Interviewer: The target is a YhcH/YjgK/YiaL family protein from Lentisphaera, possibly a single domain of it, and the binder is an 80-residue minibinder.

Target sequence: MILCTFEEIENYACLNPRFATAAKWLLDQDLDKLAFGKTIIDGDEIFAIKETLAGRKEDKANLEAHKKYIDIQICLQGRDNIRWKANSECQTVLQDYCEEKDIIFYMDKSVQSIQIYDDKAAIFFPEDAHAPLIADEELTKLVIKVLVN

Starting binder: GEALAEEAKVNLQRLARSREFRALYDSLEDIEKMSTEELREKKAQAEKLAKESPESYEIFKYAELIRNQLEAELKRREKQ

Modelled complex:
């Protein structure tokens, strides 16, 4: 898991060259005017999803992980208190991996968290189980999905 | 202009659906204490939200999880 600013995302292009493309796209946008829903950045290799969402309580937030896509999670409005756990340490599957949705859910809990807001981005690899959308407020989220190598 | 007003209306509709979905999610706290009729109503609500909100990535990800928890409890009661 990486926590950084928007400008620092490109510094991780050595891990996946698509981070450079995603970072350039992100910095070129007027994010407030970006259309809600899915925006294609590079075919099915890079796309973004913008949504305004109600926050949820921590005890309602299940850990999730992905296999096909890396998440670059951004909170354009509000503060998202995302729980984190190493995927290898998750022991109890709530719902098995669904290929269509690229998601697995766990019952495991985590005390480790990060907060994203303003120009902060959190990068979650397949090794990073995470529980997003933990807030007492409405959030505007932008999630950039980046195909794994 | 008219395009901006229509975009604002669509965003309000998306937020209203997210709030309805979140209320449904929160109601599952006491799933074992719900009546069988309540479980069926909540399951139907989850299915309706998924069908009516194809543009919502939140509902796309979580609606099936909620539906499956409700269905599992309904099936558990059928075996008793």
């Amino acid at each position: 898991m990486i926590l950084c600013t928007f400008e620092e995302i490109e510094n991780y292009a050595c891990l996946n060259p698509r981070f450079a493309t995603a970072a350039k796209w992100l910095l070129d946008q007027d994010l407030d005017k970006l259309a809600f829903g899915k925006t294609i950045i590079d075919g099915d290799e890079i796309f973004a999803i913008k949504e305004t969402l109600a926050g949820r309580k921590e005890d309602k937030a299940n850990l999730e992980a992905h296999k096909k896509y890396i998440d670059i999670q951004i909170c354009l409005q509000g503060r998202d208190n995302i729980r984190w756990k190493a995927n290898s340490e998750c022991q109890t599957v709530l719902q098995d991996y669904c290929e269509e949705k690229d998601i697995i859910f766990y019952m495991d809990k985590s005390v480790q968290s990060i907060q994203i807001y303003d120009d902060k981005a959190a990068i979650f690899f397949p090794e990073d189980a995470h529980a997003p959308l933990i807030a007492d407020e409405e959030l505007t989220k932008l999630v950039i999905k980046v195909l794994v190598n | 202009g008219e395009a901006l007003a229509e975009e604002a209306k669509v965003n309000l509709q998306r937020l209203a659906r997210s709030r309805e979905f979140r209320a449904l999610y929160d109601s599952l706290e006491d799933i074992e204490k719900m009546s069988t009729e309540e479980l069926r109503e909540k399951k139907a609500q989850a299915e309706k939200l998924a069908k009516e909100s194809p543009e919502s990535y939140e509902i796309f990800k979580y609606a099936e999880l909620i539906r499956n928890q409700l269905e599992a409890e309904l099936k558990r009661r059928e075996k008793q």

What is the site like?

Designer: It is mostly strands and loops. The binder's first helix runs past the target's Phe36, Ala54 and Lys60, while its third helix meets Glu51, Arg56 and Phe105. Every structure and binding effect discussed here is a computed prediction, not a measurement.

Interviewer: How does the mutation Y57F, in the third helix, fare?

Designer: It is inferior to the starting design by the score. Tyr57 rests on the target's Ile49 and hydrogen-bonds through its backbone to Glu51. Phenylalanine gives up both and lies against Gly37 and Glu51, so the hydroxyl may help position the ring.

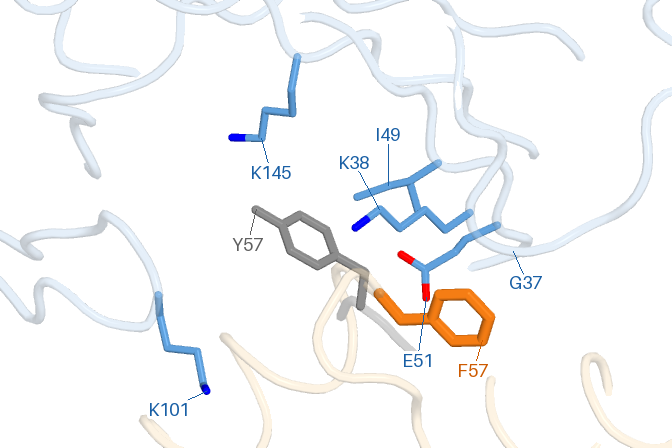
Y57F near the target's Gly37, Ile49 and Glu51, with the old side chain gray, the new one orange and target residues blue. Dashes in these pictures mark polar contacts in a single prediction; some don't hold up in repeat predictions, and the text doesn't count them.

Interviewer: What about S18F in the first helix with L65F in the third?

Designer: This candidate is predicted to diminish binding greatly. Ser18 normally hydrogen-bonds to the target's Ala54 backbone, and Leu65 nestles against Leu94, Gln95 and Phe105. The added rings may crowd the interface, but no reliable binding arrangement emerges to show it.

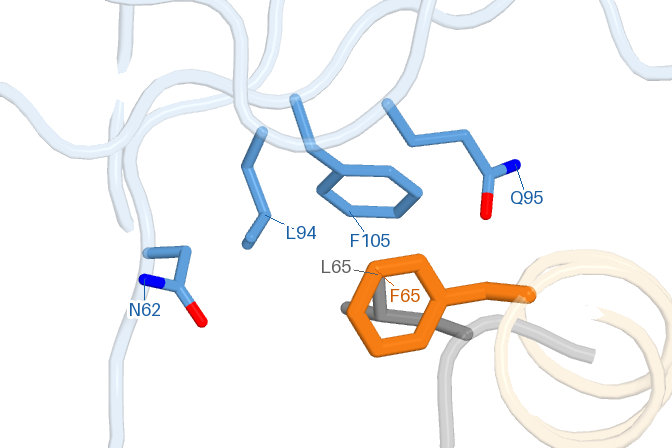
L65F with the target's Leu94, Gln95 and Phe105.

Interviewer: And R14F with Y62K, again one in each helix?

Designer: By the score, far inferior. Arg14 lies on the target's Phe36, while Tyr62 hydrogen-bonds to its Arg56 and Glu64 and leans on Phe105. Lysine could be unwelcome beside positive Arg56, though the modelled complex is too uncertain to assign blame.

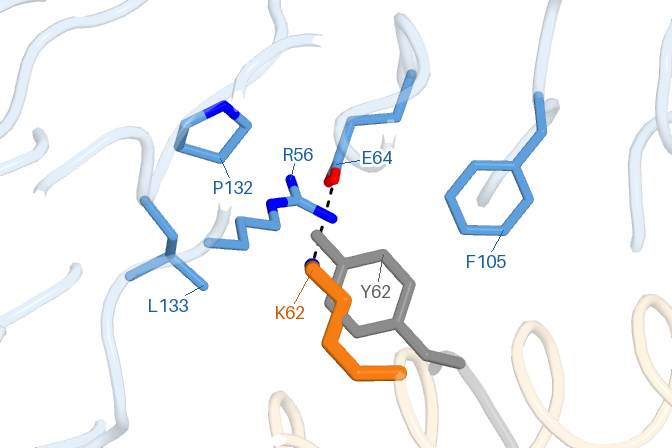
Y62K with the target's Arg56, Glu64 and Phe105.

Interviewer: What does F21L do in the first helix?

Designer: It is predicted to boost binding, and becomes the incumbent, the design to beat. Neither side chain steadily touches the target, so the effect is presumably indirect. The binder's Glu58 trades its backbone bond to the target's Glu51 for a salt bridge with Arg56 and packing on Leu133.

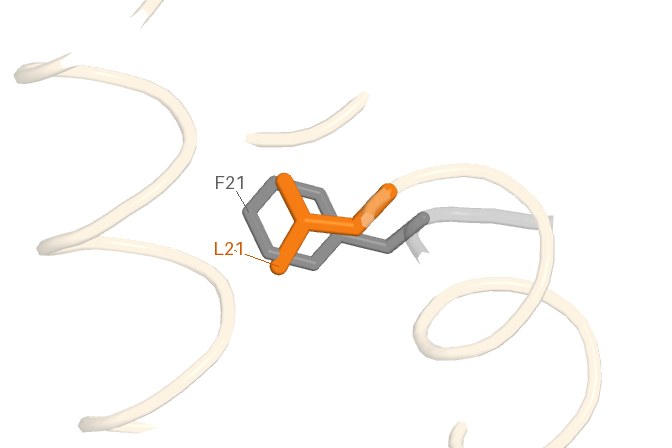
F21L, with no target residue close enough to draw.

Interviewer: Suppose S18F is paired with R22I, a helical turn along.

Designer: That is inferior to the incumbent by the score. Ser18 and Arg22 both hydrogen-bond to the target's Ala54 backbone. Phe18 packs against Leu53, Ala54 and Leu133, and Ile22 against Ala54, but neither side chain can donate a hydrogen bond. Nonpolar contact seems a poor substitute here.

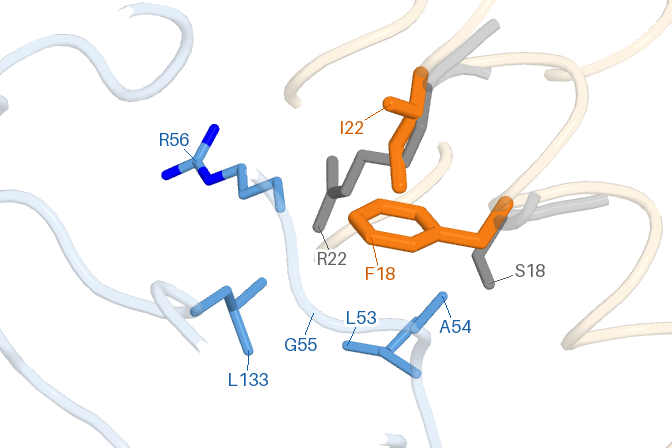
S18F and R22I with the target's Leu53, Ala54, Arg56 and Leu133.

Interviewer: And E58D, in the third helix?

Designer: The prediction is diminished binding. Glu58 reaches the target's Arg56 and Leu133, whereas the shorter aspartate loses both. It keeps Leu53 and forms a backbone bond to Glu51, but its charge now sits near that acidic residue, which probably costs something.

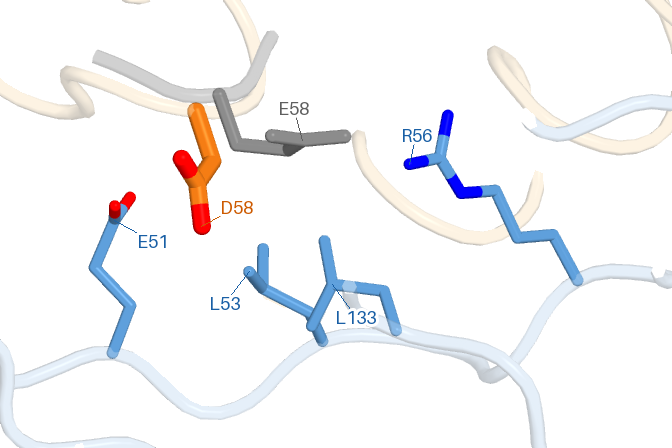
E58D with the target's Glu51, Leu53, Arg56 and Leu133.

Interviewer: How about E7W, early in the first helix, with Y62Q?

Designer: The pair is far inferior by the score. Trp7 lies on the target's Phe36, as Glu7 does. Gln62 only grazes Arg56 and Leu133, giving up tyrosine's hydrogen bonds to Arg56 and the Asn62 backbone and its packing on Phe105. That looks the likelier cause, though it isn't isolated.

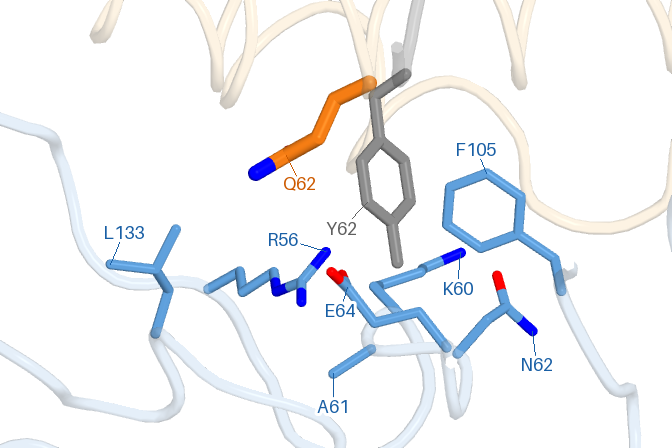
Y62Q with the target's Arg56, Asn62, Phe105 and Leu133.

Interviewer: What of N11R in the first helix and F60I in the third?

Designer: Together they are predicted to boost binding, and both join F21L in the incumbent. Asn11 touches the target's Phe36, while the longer arginine reaches Thr52 and hydrogen-bonds to Gln77. Ile60 rests on Lys101, as phenylalanine did, and the binder's Glu64 regains a salt bridge to that lysine. Either mutation could be responsible.

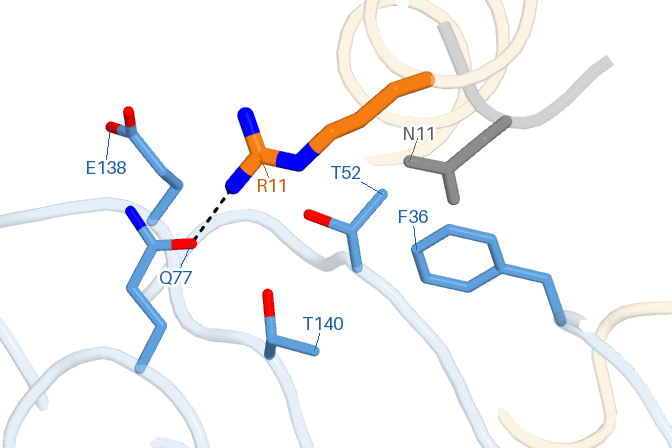
N11R with the target's Phe36, Thr52 and Gln77.

Interviewer: What happens with R22L and Y62F?

Designer: The score rates them inferior. Leu22 packs on the target's Ala54 and Arg56 but lacks arginine's bond to the backbone. Phe62 loses tyrosine's hydrogen bonds and merely brushes Arg56, suggesting that a ring needs the hydroxyl to stay seated there.

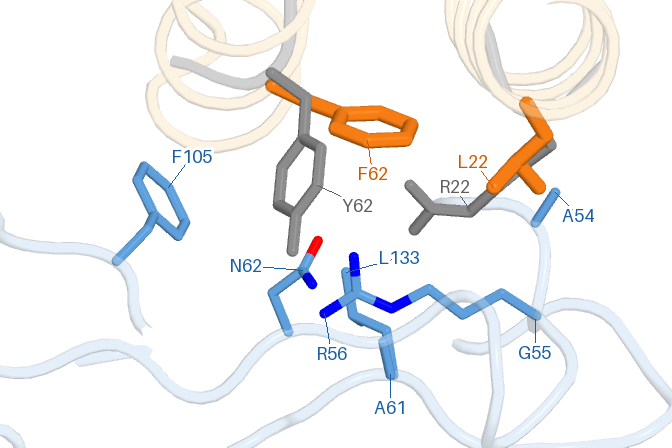
R22L and Y62F with the target's Ala54, Arg56, Asn62 and Phe105.

Interviewer: And L15Y, in the first helix, with E58M?

Designer: Binding is predicted to diminish sharply. Leu15 fits against the target's Leu53, Ala54 and Glu138, while the bulkier tyrosine keeps only Glu138. Met58 exchanges the Arg56 salt bridge for packing toward Lys141 and Val143. The binder's Arg19 and Arg22 also lose polar contacts, so the first helix may be displaced.

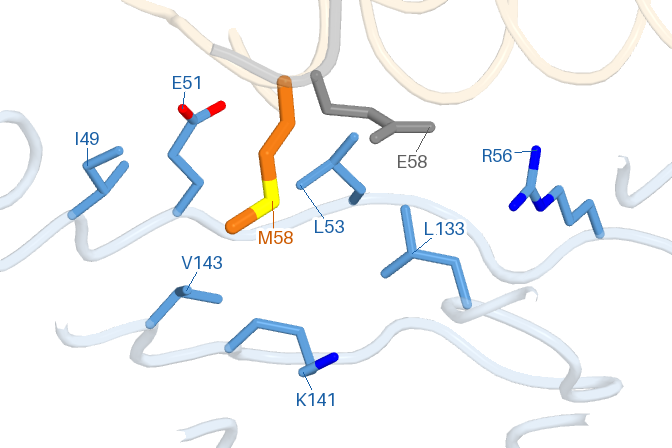
E58M with the target's Leu53, Arg56, Lys141 and Val143.

Interviewer: How do E29H, further along the first helix, and L65Q compare?

Designer: They are far inferior by the score. Glu29 forms a salt bridge with the target's Lys60, which histidine hardly reaches. Gln65 gains a backbone bond to Gln95 but leaves Leu94. Both the lost charge pair and a polar group on a greasy patch could hurt.

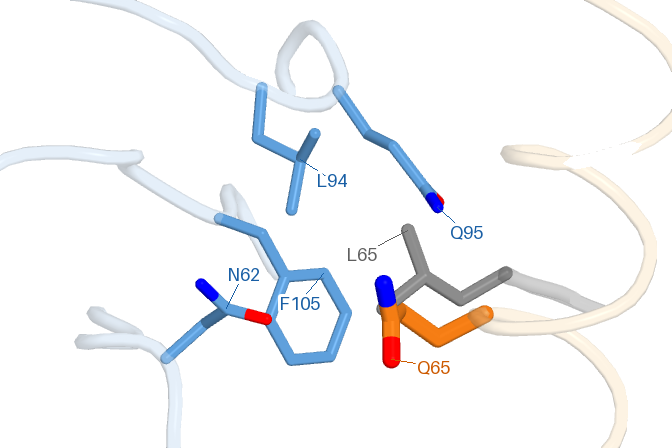
L65Q with the target's Leu94, Gln95 and Phe105.

Interviewer: What about E2P, at the binder's beginning, with L65I?

Designer: The candidate is about level by the score, so the incumbent stays. Position 2 has no lasting target contact either way. Ile65 lets go of the target's Gln95 but keeps Leu94 and Phe105, apparently doing leucine's hydrophobic job.

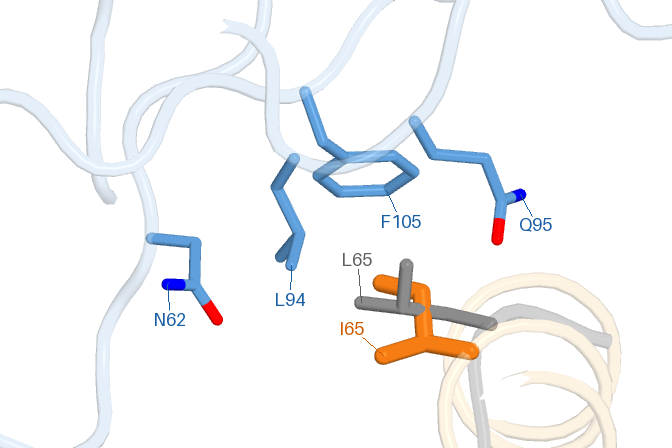
L65I, from the pair with E2P, beside the target's Leu94, Gln95 and Phe105.

Interviewer: And Y25F, in the first helix, with Y62R?

Designer: They are predicted to diminish binding. Tyr25 packs on the target's Lys60 and hydrogen-bonds to Asn62; without its hydroxyl, the ring scarcely meets Lys60. Arg62 loses tyrosine's hydrogen bonds and sets a positive charge against the target's Arg56. Either could explain the decline.

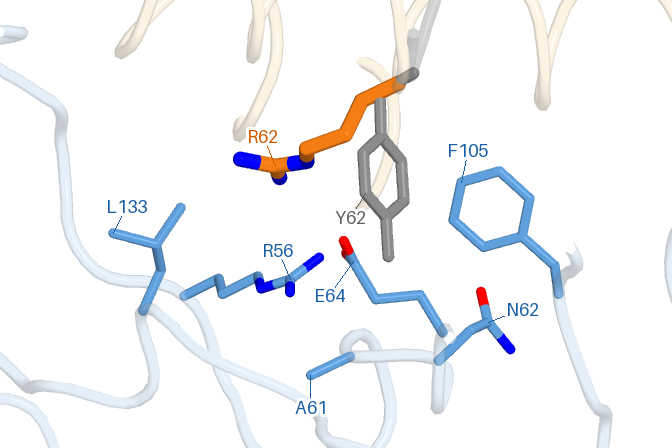
Y62R with the target's Arg56, Asn62 and Phe105.

Interviewer: What does L65I do alone?

Designer: Predicted binding is essentially unchanged, and leucine stays. Of leucine's target partners, isoleucine here keeps only Phe105, which suggests some freedom in how an aliphatic side chain covers this patch.

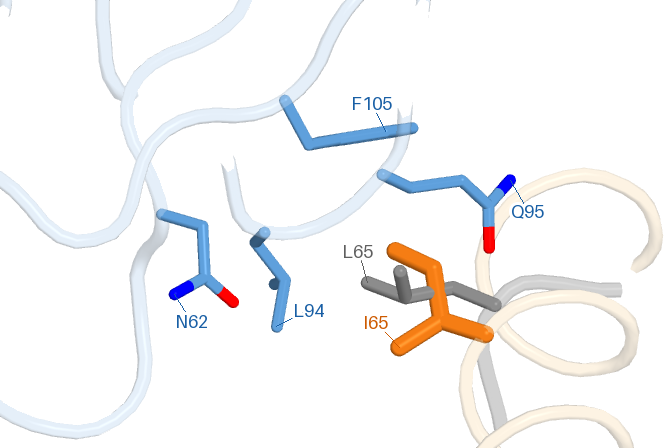
L65I with the target's Leu94, Gln95 and Phe105.

Interviewer: How about E7Q with R14M, both in the first helix?

Designer: This candidate is superior by the score and becomes the incumbent. Glu7 has no steady contact by now, whereas Gln7 touches the target's Ala35 and hydrogen-bonds to the Phe36 backbone. Met14 keeps arginine's contact with Phe36 and adds Glu51 and Thr52. An amide donor and a flexible nonpolar chain both plausibly help, even as the binder's Arg11 loses its bond to Gln77.

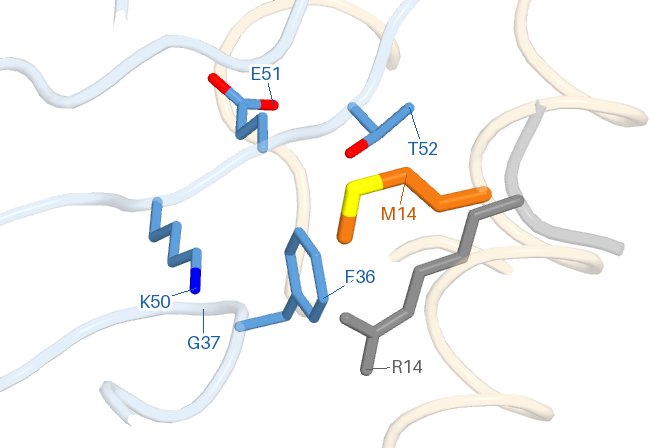
R14M with the target's Phe36, Glu51 and Thr52.

Interviewer: And E58S with A72R, both in the third helix?

Designer: The score shows no real difference, so neither is kept. Ser58 loses the salt bridge to the target's Arg56 but adds a hydrogen bond to Glu51. Arg72 just skims Leu94 and Gln95, where alanine has no steady contact. The salt bridge therefore seems replaceable.

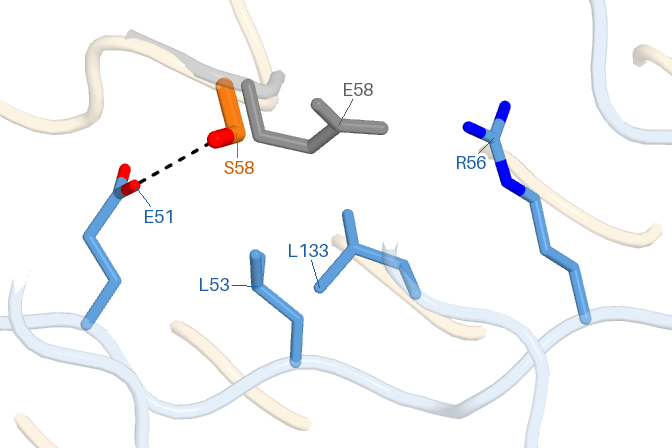
E58S with the target's Glu51, Leu53 and Arg56.

Interviewer: Which design comes out best overall?

Designer: The one carrying E7Q, N11R, R14M, F21L and F60I. It is far superior to the start by the score, and its interface is predicted with confidence.

Final binder: GEALAEQAKVRLQMLARSRELRALYDSLEDIEKMSTEELREKKAQAEKLAKESPESYEIIKYAELIRNQLEAELKRREKQ

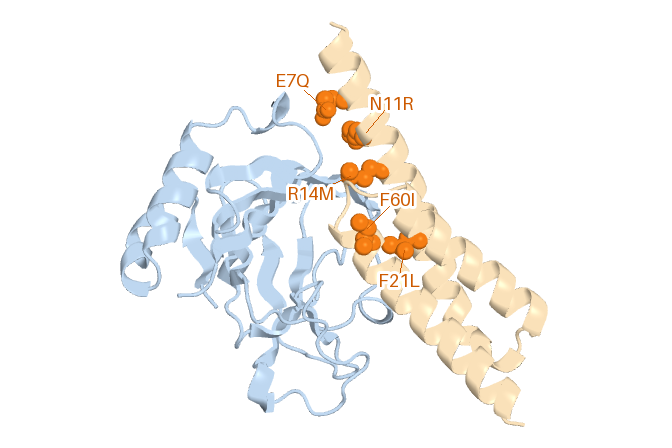
The final complex, with the target pale blue, the binder pale orange and side chains that differ from the start as orange spheres.

Interviewer: So what does this target want from a binder?

Designer: On the binder's first helix, the predictions favor an amide at 7 and methionine at 14 around the target's Phe36, with leucine at 15 against Leu53. They favor hydrogen-bond donors at 18 and 22 for the Ala54 backbone, and tyrosine at 25 for Asn62. Charges pair up too: arginines at 11 and 19 with the target's Glu138, and glutamate at 29 with Lys60. Away from the interface, leucine is preferred to phenylalanine at 21.

On the third helix, they favor tyrosine at 57 by the target's Ile49, tyrosine at 62 between Arg56, Asn62 and Phe105, and leucine or isoleucine at 65. Position 58 takes glutamate, or possibly serine.

They disfavor aspartate at 58, removing the interface tyrosines' hydroxyls, large rings at 15 or 18, and swapping backbone-binding donors for nonpolar groups. Most of these preferences come from paired mutations, so the evidence for any one position is tentative.